The target is the General negative regulator of transcription subunit 3 like protein from leotiomyceta.

Target sequence: MAARKLQQEVEKCFKKVAEGVAEFEAIYEKIEQSNNLSQKEKLEDNLKREIKKLQRMRDQIKTWAASNDIKDKGPLLEHRKLIETVRHTHNDTFIPTPAQQDGPPFGVCVLLPCPLTNTKKK

Starting minibinder: PSEVEMIVDRLERQVDEVLSSGGSNSVKRIYLRFILRLLLRRLRRRGERGNERVIERIRRLLRRLQ

Computed backbone of the complex, before any changes:
């Protein structure tokens, strides 16, 4: 019966991950549409907070993945990968990389061959 | 094919896989939607010239993930 409570906690976390990704996307869209530098800075602060919330959830997911209490690690690894993808997208926006500074039109997604494709993991 | 087209080809295979598995894998759907929307934004931000086919292809993939 402890496994049922753990599963409920895991599902609650997954729901929060989905909500956090949606909020990240909404803030990201506002930044791209804004012409006001002060508004952009505030939105960037909000974006960083959402990423930190997602990272805390990723840390919890890593703990569950290391535990023997959960047998099916697949959903855990998939949610972790989703969070890491969101974080890498934001980091490329802030970290000057050769492609980001010199600006091919495809930015982050092209520079980070999709981490969810197994051929690009490593 | 351009680098964007190669990325979209890989994403389309992932979309096909997710949808063929019964469509209940919500995390992969969220991931694919996120990446496709990001790619669409980047293409539109740089101007849509020469990318109209790829943009329409991405829109169709997003409709399939609805």
């Amino acid at each position: 019966m402890a496994a049922r409570k753990l599963q409920q906690e895991v599902e609650k976390c997954f729901k929060k991950v989905a909500e956090g990704v949606a909020e990240f996307e909404a803030i990201y869209e506002k930044i791209e549409q804004s012409n006001n530098l002060s508004q952009k800075e505030k939105l960037e602060d909000n974006l960083k907070r959402e990423i930190k919330k997602l990272q805390r959830m990723r840390d919890q997911i890593k703990t569950w993945a290391a535990s023997n209490d959960i047998k099916d690690k697949g959903p855990l690894l998939e949610h972790r990968k989703l969070i890491e993808t969101v974080r890498h997208t934001h980091n490329d926006t802030f970290i000057p990389t050769p492609a980001q500074q010199d600006g091919p039109p495809f930015g982050v997604c092209v520079l980070l061959p999709c981490p969810l494709t197994n051929t690009k993991k490593k | 094919p351009s680098e964007v087209e190669m990325i979209v080809d890989r994403l389309e295979r992932q979309v096909d896989e997710v949808l063929s598995s019964g469509g209940s894998n919500s995390v992969k759907r969220i991931y694919l939607r996120f990446i496709l929307r990001l790619l669409l934004r980047r293409l539109r931000r740089r101007g849509e010239r020469g990318n109209e086919r790829v943009i329409e292809r991405i829109r169709r993939l997003l409709r399939r993930l609805q």

Every structure and outcome here is computed rather than measured, with each effect drawn from a comparison of predicted interfaces.

If the binder takes tryptophan in place of Phe34, does binding go down?

Prediction: Yes, sharply. Phe34, on the binder's second helix, nestles among the target's Phe24, Glu25, Thr85, Val86 and Thr89. With tryptophan, no reliable complex emerges, perhaps because the double ring is too large for this site. The starting design remains the incumbent, the best so far.

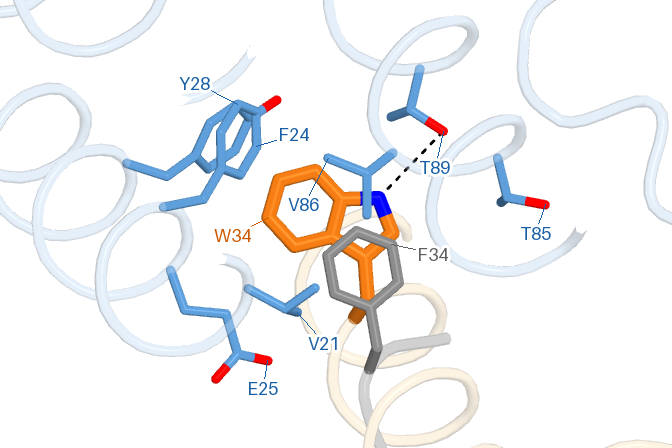
Tryptophan in place of Phe34 near the target's Phe24 and Val86, with the old side chain gray, the new one orange and target residues blue. In every panel, a dashed line is a polar contact in that particular model; the text goes by what most predictions agree on, which may be fewer bonds.

What is the call on tyrosine in place of Phe34: keep, cut or indifferent?

Prediction: Cut; binding worsens greatly. Tyrosine adds only a hydroxyl, yet the binder's placement again becomes uncertain. The largely nonpolar site may offer that group neither room nor a hydrogen-bond partner.

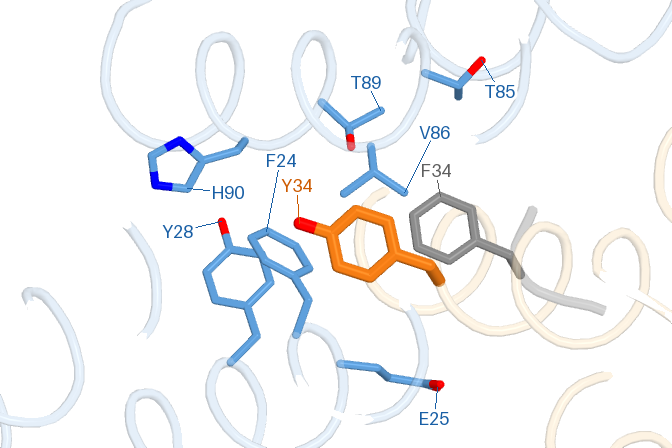
Tyrosine in place of Phe34, with the target's Phe24, Thr85 and Thr89.

Were the binder to carry valine in place of both Phe34 and Ile35, how would it fare?

Prediction: Likely worse than the incumbent. Ile35 had rested against the target's Thr85, and the variant has no dependable docking. Shorter side chains may underfill the interface, and valine is a poor helix former, but neither substitution can be blamed individually.

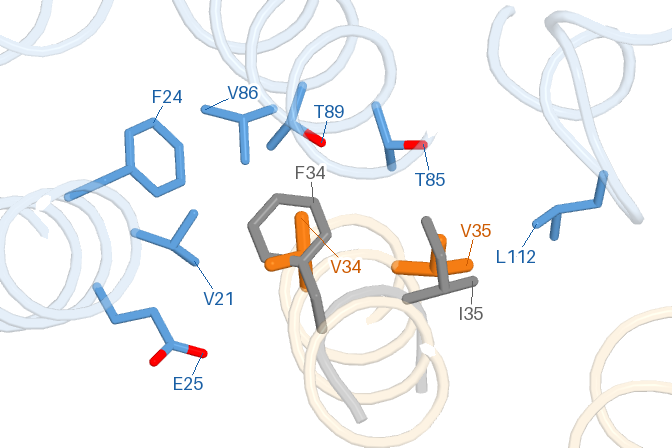
Valine in place of Phe34 and Ile35, with the target's Phe24, Thr85 and Val86.

What is the verdict on glutamine in place of Arg42?

Prediction: Beneficial, and this becomes the incumbent. On the second helix, Arg42 only grazes the target's Val108, while glutamine brushes Phe106 and Gly107 as the binder repositions. A neutral side chain may suit this nonpolar target loop better, though such faint contacts explain little.

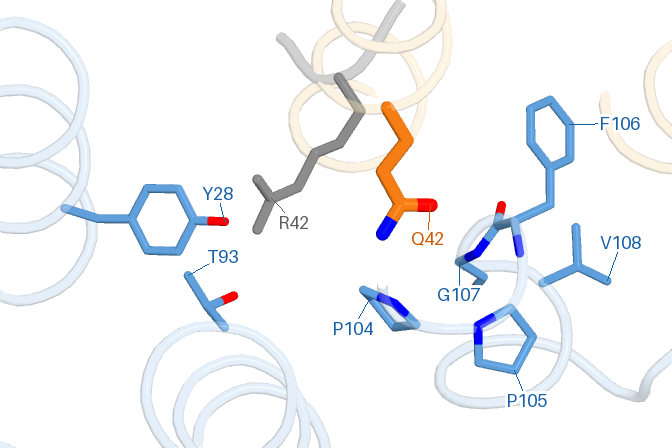
Glutamine in place of Arg42, with the target's Phe106, Gly107 and Val108.

How do methionine in place of Ile30 and leucine in place of Phe34 alter the interaction?

Prediction: It is enhanced, and both substitutions carry forward. Met30, on the second helix, keeps isoleucine's contacts with the target's Ala18, Val21 and Leu82. Leu34 retains the ring's partners except Thr89. In the adjusted complex, the binder's Arg33 gains a salt bridge to the target's Glu25, Ile35 meets Thr85 and Arg37 meets Tyr28, while Tyr31 leaves Leu82. The two flexible nonpolar side chains may seat the helix better, but the credit belongs to the pair.

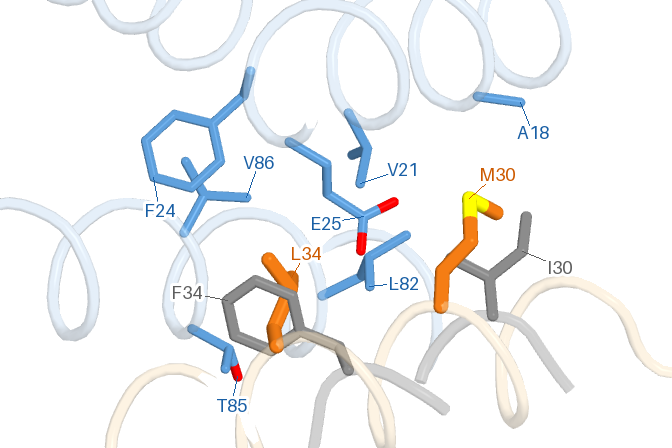
Methionine in place of Ile30 and leucine in place of Phe34, with the target's Val21, Phe24 and Leu82.

With arginine in place of Leu40, does binding drop?

Prediction: No, it rises, making this the incumbent. Leu40, on the second helix, has no lasting partner, whereas arginine forms a salt bridge with the target's Glu29. The binder's Arg37 also settles against Glu29, although Val27 loses the target's Leu82 and Leu34 loses Glu25. Positive charge plausibly suits the row of glutamates along this target helix.

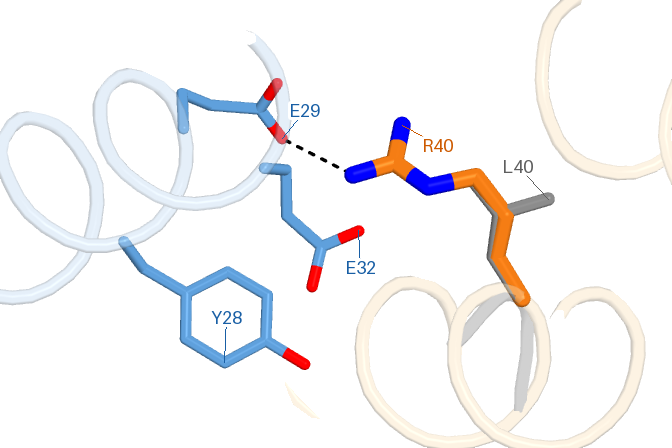
Arginine in place of Leu40, with the target's Glu29 and Glu32 and the old binder overlaid on the new pose.

Keep, cut or indifferent: serine in place of Leu34 with asparagine in place of Arg37?

Prediction: Cut; binding is much weaker. Leu34 lies against the target's Phe24, Thr85 and Val86, whereas small, polar serine only skims the surface. Arg37, a turn along, bridges to the target's Glu25 and Glu29 and leans on Tyr28; asparagine holds none of them. Nonpolar packing and charge pairing go together here, so their costs cannot be separated.

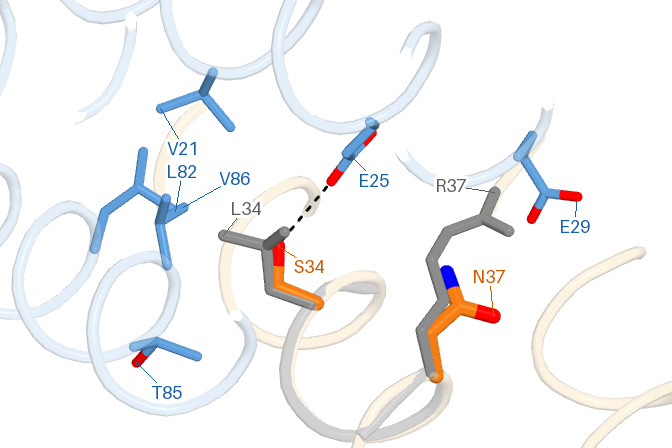
Serine in place of Leu34 and asparagine in place of Arg37, with the target's Glu25, Glu29 and Thr85 and the old binder overlaid on the new pose.

How would the binder fare with tryptophan in place of Gln14 and valine in place of Glu17?

Prediction: Likely on par with the incumbent, which stays. Neither original residue, both on the first helix, steadily engages the target. Trp14 reaches the target's Pro105 and Val17 finds no partner, so an added contact need not bring an advantage.

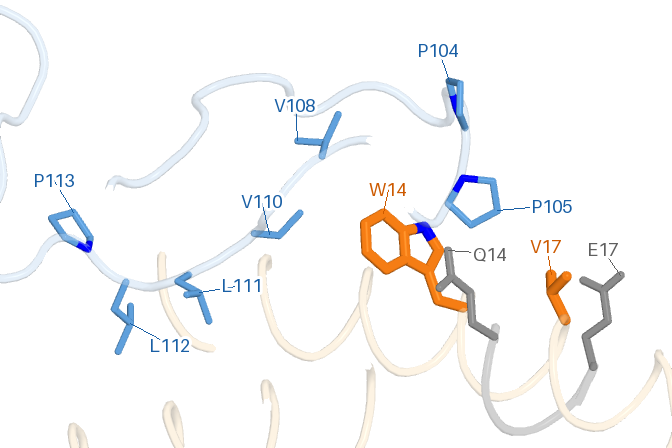
Tryptophan in place of Gln14 and valine in place of Glu17, with the target's Pro104, Pro105 and Val108.

What is the verdict on isoleucine in place of Tyr31?

Prediction: Detrimental, so it is set aside. At this second-helix position, isoleucine keeps tyrosine's contacts with the target's Lys81 and Thr85 and adds Leu82. However, the binder moves, its Arg37 and Arg40 lose their packing and salt bridge, respectively, with the target's Glu29, and Leu38 leaves Phe94. Those distant losses may matter more than the local fit.

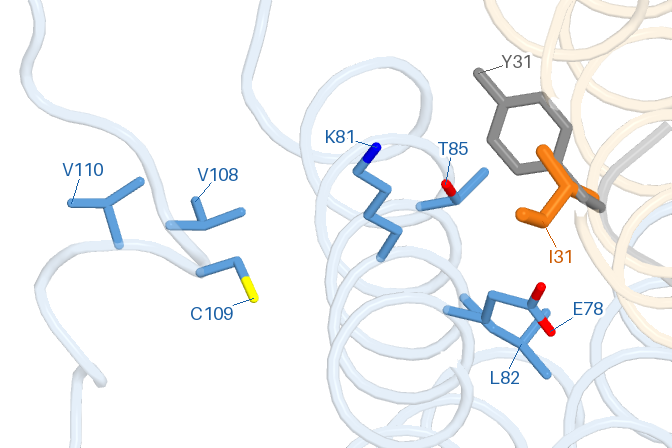
Isoleucine in place of Tyr31, with the target's Lys81, Leu82 and Thr85.

What do arginine in place of Glu17 and phenylalanine in place of Leu38 do to the interaction?

Prediction: It is greatly diminished, with no trustworthy arrangement of the chains. The binder's Glu17 had no regular partner, while Leu38, on the second helix, sat against the target's Thr89, Asp92 and Phe94. A rigid ring could crowd that spot, but the charge reversal could also be responsible.

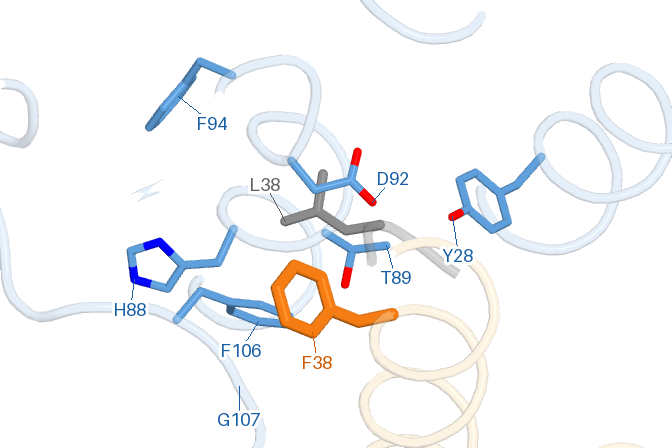
Phenylalanine in place of Leu38, with the target's Thr89, Asp92 and Phe94.

Does binding go down with isoleucine in place of Arg33?

Prediction: Yes, steeply. Arg33, on the second helix, both lies along the target's Glu25 and pairs with its charge. Isoleucine hardly reaches it, and the binder's Arg37 also loses its hold on the target's Tyr28 and Glu29. The Arg33 salt bridge may help align its neighbours.

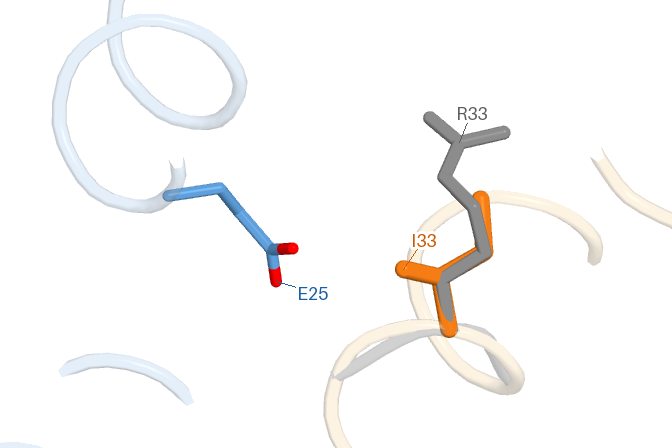
Isoleucine in place of Arg33, with the target's Glu25 and the old binder overlaid on the new pose.

What is the call on threonine in place of Ile7?

Prediction: Cut; binding worsens greatly. Ile7 extends from the first helix to the target's Pro96 and Phe106. With smaller, more polar threonine, the complex cannot be placed with confidence. The substitution may weaken this nonpolar contact or the packing between the binder's own helices.

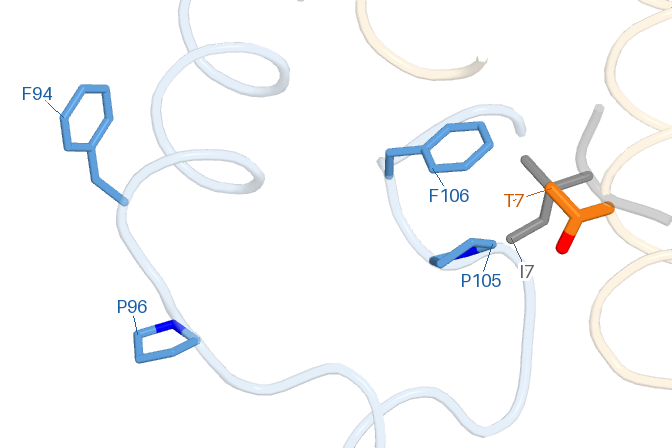
Threonine in place of Ile7, with the target's Pro96 and Phe106.

Were the binder to carry tyrosine in place of Ile35, how would it compare?

Prediction: Likely far worse than the incumbent. Ile35 contacts Thr85 on a target helix, whereas tyrosine meets Ile95 in a loop and the binder sits differently. The bulky ring may not fit where isoleucine does.

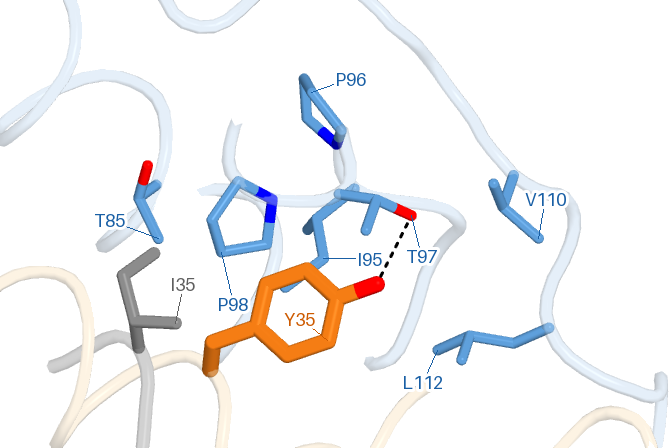
Tyrosine in place of Ile35, with the target's Thr85 and Ile95.

What is the verdict on glutamine in place of Val18?

Prediction: Neutral, and the incumbent stays. Neither side chain makes a persistent target contact from this first-helix position, which may explain the tolerance. Elsewhere, the binder's Val27 gains the target's Leu82 while Leu38 loses Phe94.

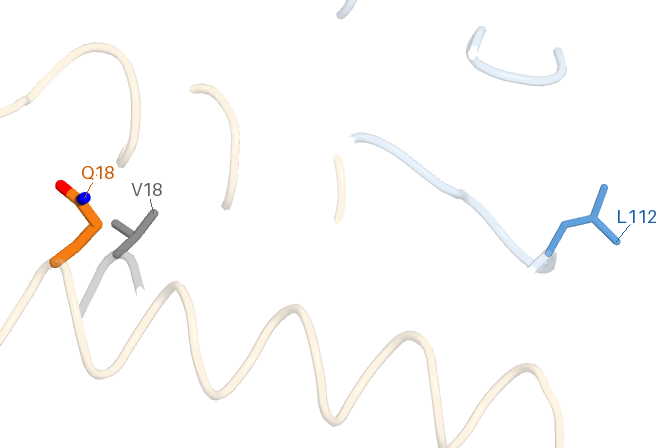
Glutamine in place of Val18, with the target's Leu112.

How does tyrosine in place of Arg33 alter the interaction?

Prediction: It is greatly diminished. Tyrosine still lies against the target's Glu25 but cannot form a salt bridge, and the binder's Arg40 loses its bridge to Glu29. Together with the isoleucine trial, this suggests that position 33 needs positive charge as well as reach.

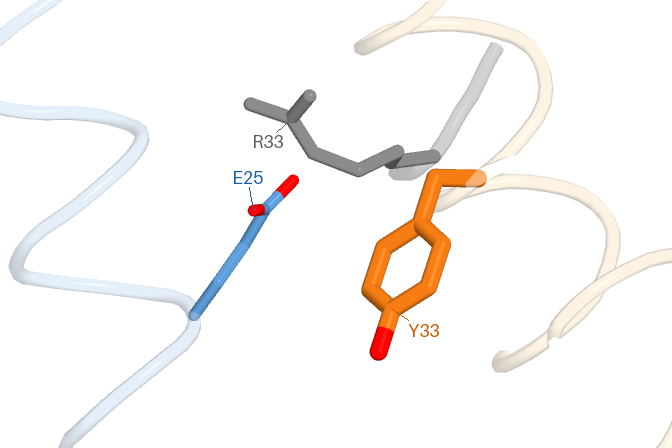
Tyrosine in place of Arg33, with the target's Glu25.

With lysine in place of Glu17 and tyrosine in place of Arg46, does binding drop?

Prediction: Yes, heavily, and no credible docking remains. Neither Glu17 on the binder's first helix nor Arg46 on its second had a stable target partner, so contacts do not explain the loss. Both trials with a positive residue at 17 fare badly, but each includes another substitution.

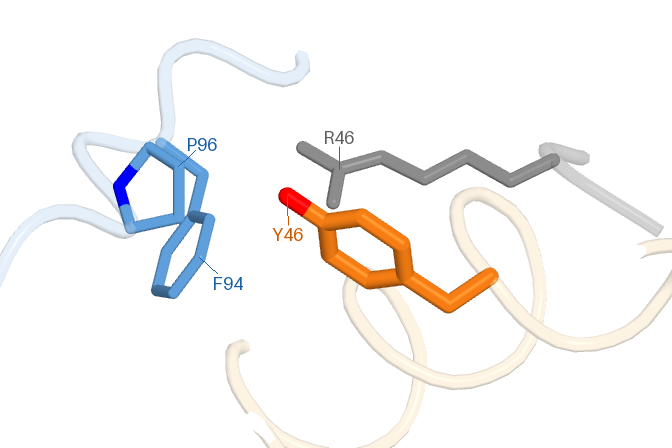
Tyrosine in place of Arg46, with the target's Phe94 and Pro96 and the variant overlaid on the earlier design's pose.

Keep, cut or indifferent: alanine in place of Val4 with isoleucine in place of Tyr31?

Prediction: Keep; binding improves, and both substitutions enter the incumbent. Ile31 retains the target's Lys81 and trades Thr85 for Leu82, which the binder's Val27 also regains. This time the Glu29 contacts survive. Since Ile31 alone fares worse, Ala4 makes the difference in this pairing. Neither valine nor alanine at this first-helix position steadily touches the target here, so the effect is presumably indirect, perhaps through the binder's own packing.

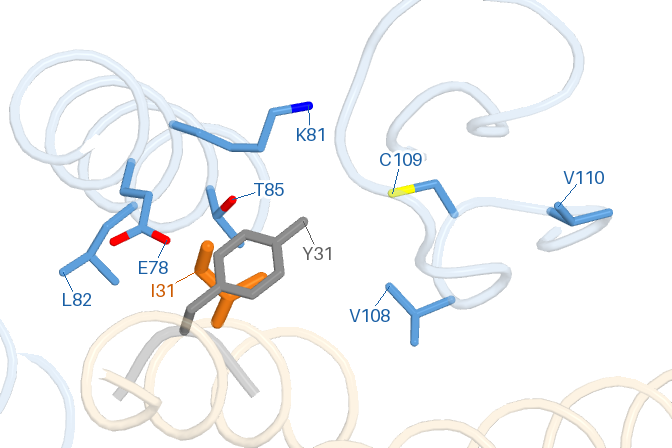
Isoleucine in place of Tyr31, with the target's Glu78, Lys81 and Leu82.

How would the binder fare with leucine in place of Arg10 and lysine in place of Arg40?

Prediction: Likely level with the incumbent, which stays. On the first helix, Leu10 reaches the target's Val108, where arginine had no firm partner. Lys40 keeps the salt bridge to the target's Glu29 but lacks arginine's second one to Glu32. Either both substitutions matter little or they offset each other.

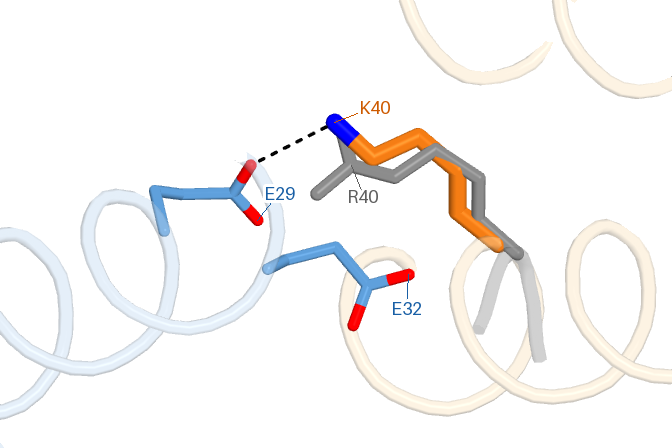
Lysine in place of Arg40, with the target's Glu29 and Glu32.

What is the verdict on methionine in place of Arg41?

Prediction: Detrimental, so arginine stays. Arg41, on the second helix, rests against the target's Tyr28, whereas methionine meets Glu32 and Thr93. As the binder moves, its Arg40 loses both salt bridges, which new contacts elsewhere apparently fail to offset. Arg41 may help keep the helix aligned with the acidic row.

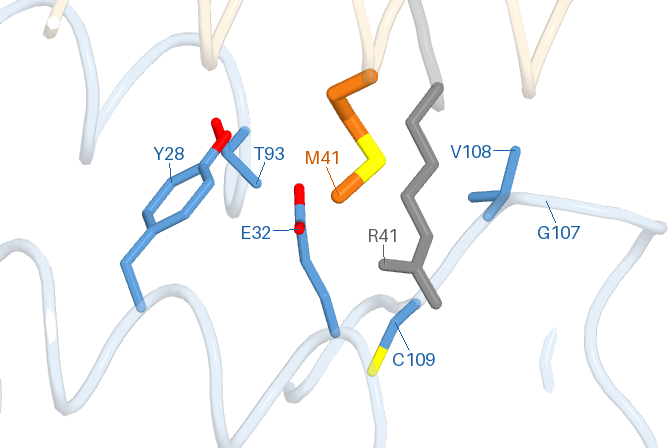
Methionine in place of Arg41, with the target's Tyr28, Glu32 and Thr93 and the old binder overlaid on the new pose.

The best design overall carries Ala4, Met30, Ile31, Leu34, Arg40 and Gln42. Its modelled interface is confidently placed, and it is predicted to bind far better than the starting design.

Final sequence: PSEAEMIVDRLERQVDEVLSSGGSNSVKRMILRLILRLLRRQLRRRGERGNERVIERIRRLLRRLQ

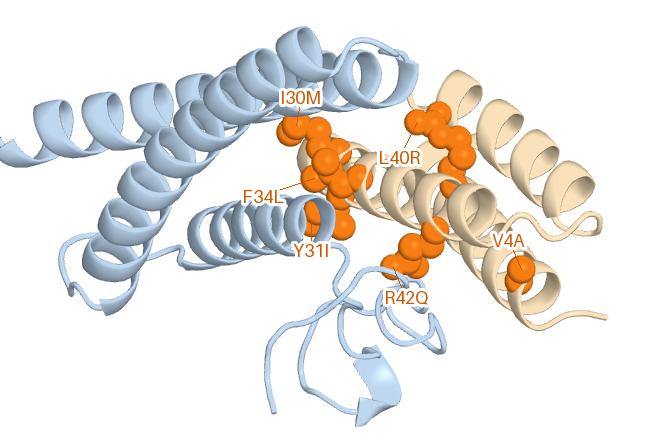
The whole final complex, with the target pale blue, the binder pale orange and side chains that differ from the start as orange spheres.

Against this target, the predictions favor a helix with a nonpolar strip beside a positive one. The binder's Val27, Met30, Ile31, Leu34 and Leu38 cover the target's Ala18, Val21, Phe24, Leu82, Thr85, Val86 and Thr89, with Ile31 favored only alongside Ala4. Position 34 appears to need a substantial nonpolar side chain no larger than phenylalanine. Isoleucines at 7 and 35 and glutamine at 42 suit the side facing the target's loop.

The binder's arginines at 33, 37, 40 and 44 pair with the target's Glu25, Glu29 and Glu32, while Arg41 rests on Tyr28 and Arg45 pairs with Asp92. The predictions argue against removing the charge at 33 or 41, placing tryptophan or tyrosine at 34, or putting tyrosine at 35 or threonine at 7. They favor substitutions that preserve the salt bridges over those that win a local contact at their expense.